# Designing a nanobody against fungal SMU1

The target was SMU1, a WD40 repeat-containing protein from a fungus of uncertain classification. The sequence used may represent just one domain.

Target sequence: MWDLKTGELLRTFAGHTRGLACVQFDGKTIVSGSSDQLIKVWEADSGQCIQTLRGHKDLVRTLHFTGGRRAVSGSYDQTIKVWDIVSGECTLDLKDVHTSWVFDVQFDTSRIVSTSQDQKIVIWDFSKELHVSDID

Starting nanobody: QVQLQESGGGLVQPGGSLRLSCAASGSLRDVIAMGWYRQTPGNQRELVATISIGGNTNYADSLKGRFTISRENAENTVYLQMNSLKPEDTAIYYCKYEDLRGIRYDIDYWGQGTQVTVSS

All structures and outcomes here are model predictions, and none has been checked by experiment. Both chains are numbered sequentially, with no antibody numbering scheme.

The site was a patch of loops and strands. It included the target's charged R18, D58 and R61, its aromatic Y76 and W101, and its aliphatic L20 and L59. The starting nanobody met it with all three binding loops: CDR1 near target R18 and L59, CDR2 across D58 and W101, and CDR3 along G19 to A21 and at R61. At each step, a script made substitutions in the best design so far, the parent sequence, and the variant was compared with that parent.

Step 1. T50K+N56Y changed two CDR2 residues. T50 had rested against target W101, while N56 had hydrogen-bonded to target D58 and, through its backbone, to W101. Predicted binding was improved, and the variant became the parent sequence. K50 stayed against W101 and added a hydrogen bond to target Q117. Y56 gave up the bond to D58 but kept the backbone bond and spread over target K57, D58, D77 and Q78. In CDR1, R29 gained a backbone hydrogen bond to target R18, while D30 lost its salt bridge there. The longer reach of either new side chain could explain the gain.

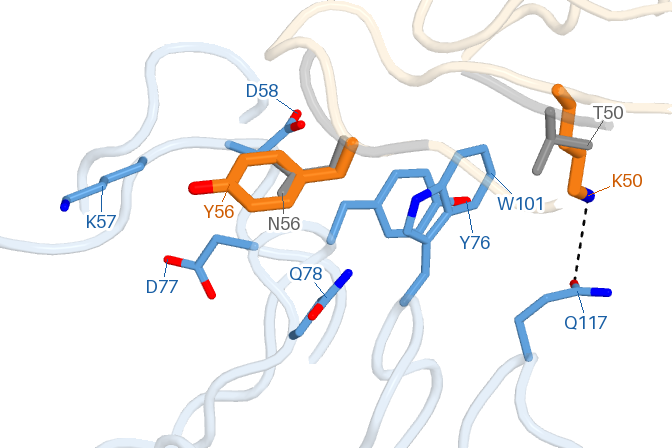
T50K and N56Y near target D58, Q78, W101 and Q117, with old side chains in gray, new ones in orange and target residues in blue. Here and below, any dashes link polar atoms that lie close in one sampled model; the description keeps to bonds found in a majority of the models.

Step 2. L28N+G54D+Y56E altered a leucine that only grazed target R18, a glycine whose backbone bonded to target D58, and the newly installed tyrosine. The result was a large predicted loss. The variant could not be placed on the target with confidence, so its contacts are unknown. Two new carboxylates near target D58 and D77 may have been repelled, although the three substitutions cannot be separated.

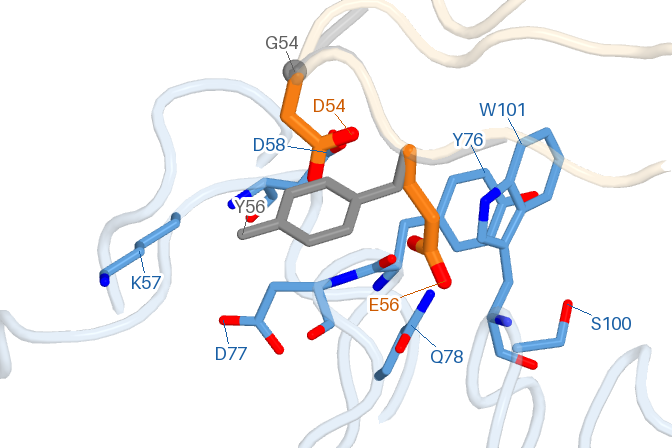
G54D and Y56E, laid onto the parent's pose, near target K57, D58 and D77.

Step 3. A33V enlarged a CDR1 alanine that touched target W101. It was predicted to be advantageous and was carried forward. V33 touched the same tryptophan, and the salt bridge between binder D30 and target R18 returned. Valine's two extra methyl groups probably filled the space beside the indole ring more snugly, and may also have steadied the loop.

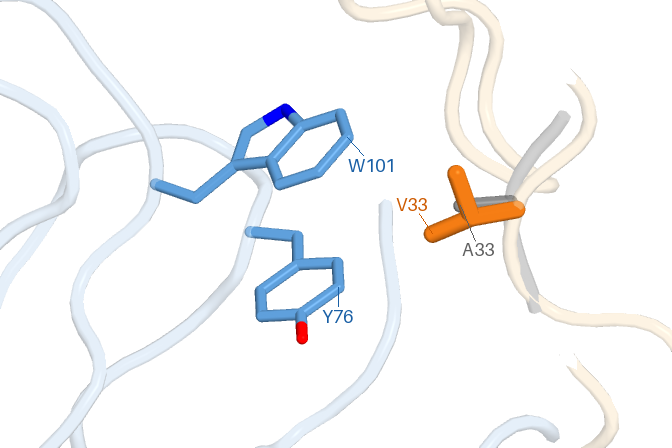
A33V beside target Y76 and W101.

Step 4. In D30W+I32V+K50R, the outgoing D30 had paired with target R18 and bonded to the G19 backbone, I32 had leaned on L59, and K50 had contacted W101 and Q117. The variant scored below the parent sequence. V32 and R50 kept their predecessors' partners, whereas W30 lay against R18 and G19 with neither polar interaction. Binder V33 also reached target Y76, and I103 moved from target R61 to L20 and A21. Losing the aspartate's charge and hydrogen bond is a plausible cause, though it was not tested alone.

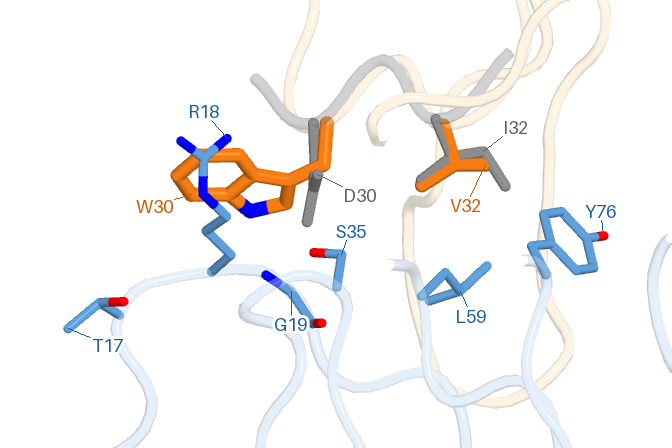
D30W and I32V near target R18, G19, S35 and L59.

Step 5. V33A+S52T+G54N reversed the valine substitution beside target W101 and enlarged two small CDR2 residues. Both had hydrogen-bonded to target D58, and S52 had also touched Y76 and W101. Predicted binding was sharply reduced. T52 and N54 still bonded to D58 and now pressed against it too, while binder Y56 lost touch with target Q78, and minor contacts appeared elsewhere. Going back to alanine presumably surrendered the benefit of step 3, and crowding around D58 may have added to the cost.

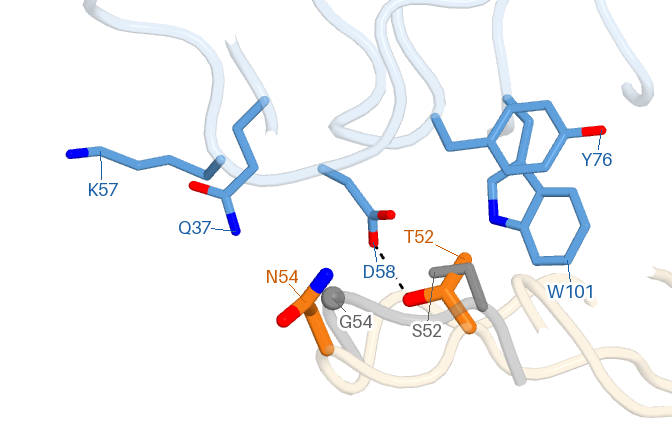
S52T and G54N around target D58, Y76 and W101.

Step 6. Y56L+L100Y removed the CDR2 ring that covered target K57, D58, D77 and Q78, and put a ring into CDR3, where L100 had touched target G19 and A21. This pair was predicted to be highly damaging. No reliable binding pose emerged, leaving no contacts to show whether the lost ring or the added one mattered more.

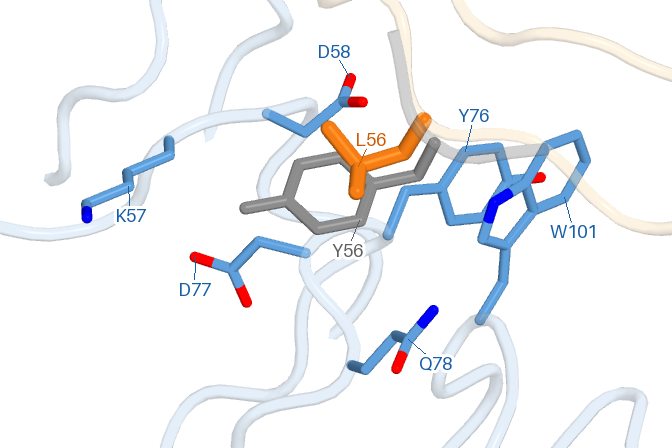
Y56L beside target K57, D58, D77 and Q78.

Step 7. R29Y replaced a CDR1 arginine that by now only brushed target R18. Predicted binding was essentially unchanged, and the parent sequence was kept. Y29 made no lasting contact with the target. Trading a positive charge for an aromatic ring probably mattered little because this side chain lay at the margin of the interface.

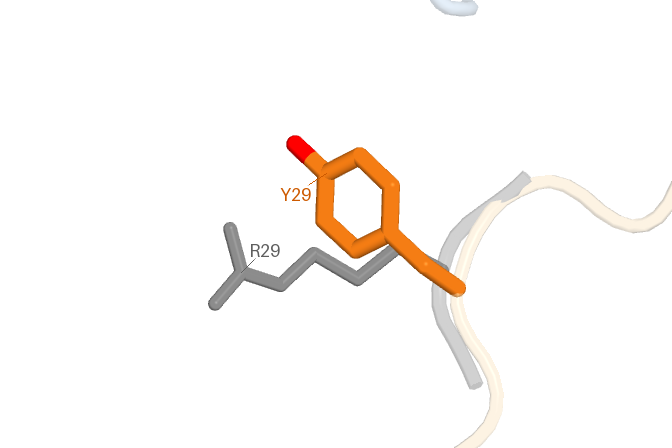
R29Y, with no target residue close enough to be drawn.

Step 8. V33T+N58M+I103F touched all three loops. V33 had sat against target W101, N58 had hydrogen-bonded to S100, and I103 had rested on R61. The outcome was a predicted loss. T33 contacted target Y76 and W101, M58 exchanged the hydrogen bond for packing against W101 and Q117, and F103 lay over A21, C22 and V23. Binder D106 also formed a salt bridge with target R61. These added contacts do not explain the decline, but a hydroxyl beside the aromatic rings or the missing bond to S100 might have outweighed them.

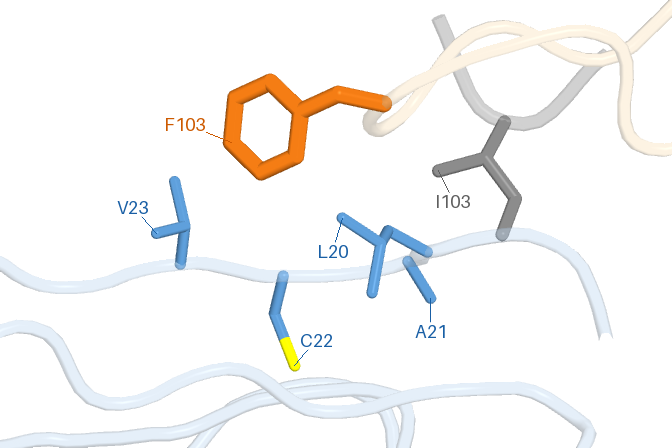
I103F near target A21, C22 and V23, with the parent laid onto the variant's pose.

Step 9. Y56L was tried alone, again replacing the tyrosine that spanned four target residues and bonded through its backbone to W101. It scored far below the parent sequence. L56 touched only target D77, the backbone bond disappeared, and binder S52 lost contact with target Y76. Leucine seems ill suited to this polar patch, having neither a broad ring to cover it nor a polar group to bond with it. This substitution could also account for much of the loss in step 6.

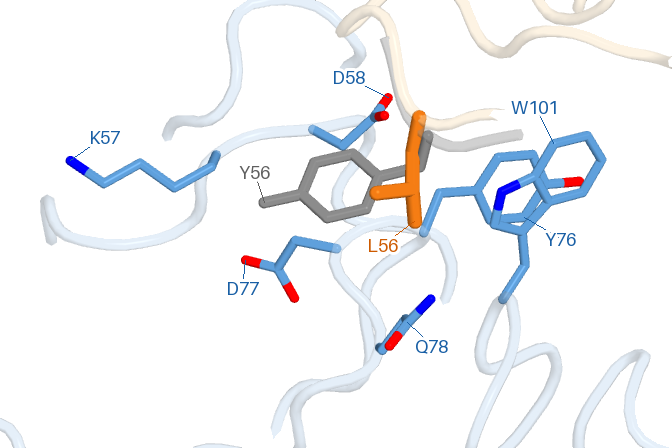
Y56L near target D58, Y76, D77 and W101.

Step 10. G54I+Y56V+N58E changed three CDR2 residues, which had hydrogen-bonded to target D58, W101 and S100, respectively. A large predicted loss followed, and the variant's position on the target was too uncertain to assign contacts. Valine probably shared leucine's shortcomings at position 56. Isoleucine may also have strained the loop at 54, since glycine allows backbone angles that branched residues resist.

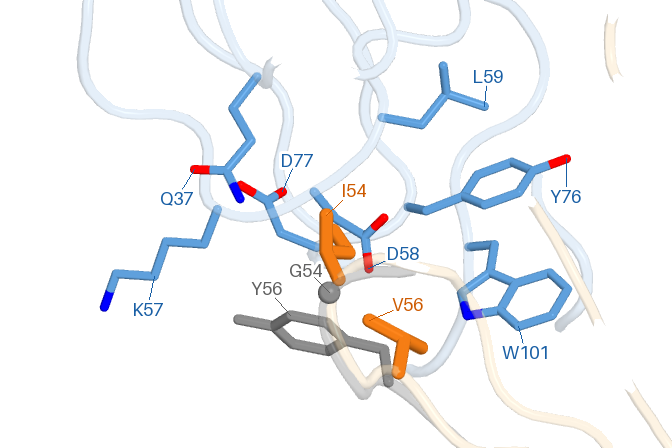
G54I and Y56V, laid onto the parent's pose, near target D58, D77 and W101.

Step 11. D30H+Y56N+I107Y replaced the aspartate paired with target R18, the tyrosine covering the D58 patch, and a CDR3 isoleucine with no stable target contact. Predicted binding was reduced. H30 touched target R18 and G19 and kept the bond to the G19 backbone, but made no salt bridge. N56 bonded to target D58 and touched W101, while Y107 stayed clear of the interface. As in step 4, the missing charge at 30 may have contributed, though the smaller residue at 56 is another candidate.

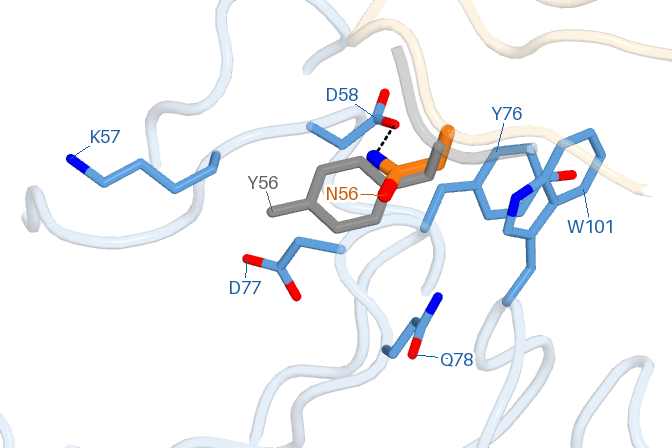
Y56N near target D58, Y76 and W101.

Step 12. I53W+I103G enlarged a CDR2 residue that lightly touched target R18, D58 and L59, and removed the CDR3 side chain resting on R61. The pair was predicted to be tolerated but scored about level, so it was not kept. W53 lay against target R18, G103 formed a backbone-to-backbone hydrogen bond with target L20, and binder V31 gained a backbone bond to R18. Either the gains and losses cancelled, or neither original side chain contributed much.

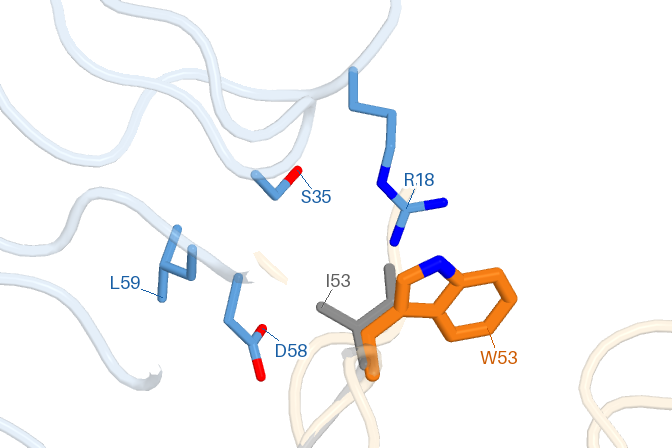
I53W among target R18, S35, D58 and L59.

Step 13. L100F put an aromatic residue in place of the CDR3 leucine touching target G19 and A21. The variant scored about the same as the parent sequence, which stayed in place. F100 contacted target L59 instead, and binder I103 shifted from target R61 to L20 and V23. CDR3 apparently exchanged one set of largely nonpolar contacts for another of similar value.

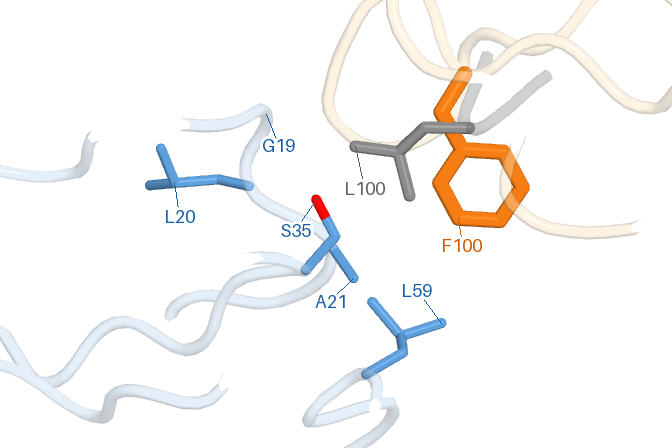
L100F near target G19, A21 and L59.

Step 14. M34S+Y56N+I103P changed a CDR1 methionine with no steady target contact, the tyrosine over target K57, D58, D77 and Q78, and the isoleucine on R61. This combination gave a predicted gain and became the parent sequence. S34 remained out of contact, N56 hydrogen-bonded to target D58, and P103 settled on C22 and V23. Binder R104 made a backbone-to-backbone bond with target A21, D106 paired with target R61, and V33 reached target Y76. Proline may have stiffened CDR3 in a favorable shape, but no single substitution can take the credit. Y56N had also appeared in the loss at step 11, and the D106 salt bridge in the loss at step 8.

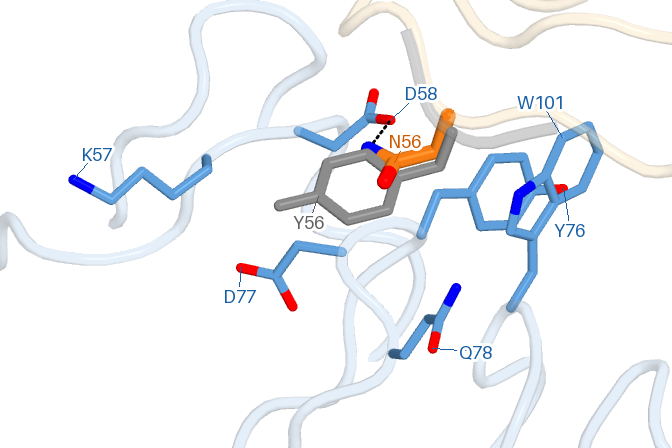
Y56N beside target K57, D58 and D77.

Step 15. S52D replaced the CDR2 serine that hydrogen-bonded to target D58 and nestled against Y76 and W101. It was predicted to be severely damaging, and no dependable pose was found. The likely reason is that a small hydrogen-bond donor became a carboxylate, facing another carboxylate in a tight, partly aromatic space.

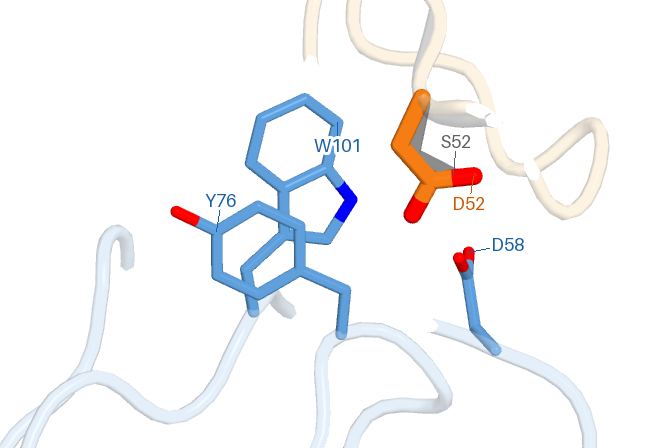
S52D, laid onto the parent's pose, near target D58, Y76 and W101.

The best design overall came from step 14. It carried A33V+M34S+T50K+I103P, with position 56 back at its original asparagine. It scored far above the starting nanobody, although its predicted interface was only moderately confident.

Final nanobody: QVQLQESGGGLVQPGGSLRLSCAASGSLRDVIVSGWYRQTPGNQRELVAKISIGGNTNYADSLKGRFTISRENAENTVYLQMNSLKPEDTAIYYCKYEDLRGPRYDIDYWGQGTQVTVSS

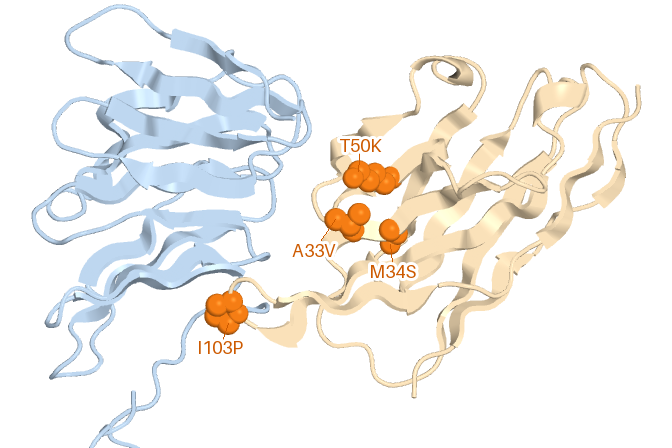
The whole final complex, with the target in pale blue, the nanobody in pale orange and the side chains that differ from the start as orange spheres.

What did this target want from a binder? The predictions favored a small, polar CDR2 around target D58, with S52, the G54 backbone and N56 supplying hydrogen bonds. Tyrosine also served at 56. Beside target W101, valine was preferred to alanine at binder position 33, and the best designs had a long K50 reaching target Q117 and an N58 bonding to target S100.

In CDR1, the predictions leaned toward an acidic residue at 30 facing target R18, with the nonpolar I32 against target L59. CDR3 looked more adaptable, accepting leucine or phenylalanine at 100. In the final model, its P103 covered target C22 and V23, while binder R104 and D106 formed salt bridges with target D104 and R61, respectively.

The clearest things to avoid, according to the predictions, were aspartate at 52 and leucine at 56, each very costly on its own. Other acidic residues near target D58, any side chain at 54, and loss of the charge at 30 also looked unfavorable, though these were only tried in combination.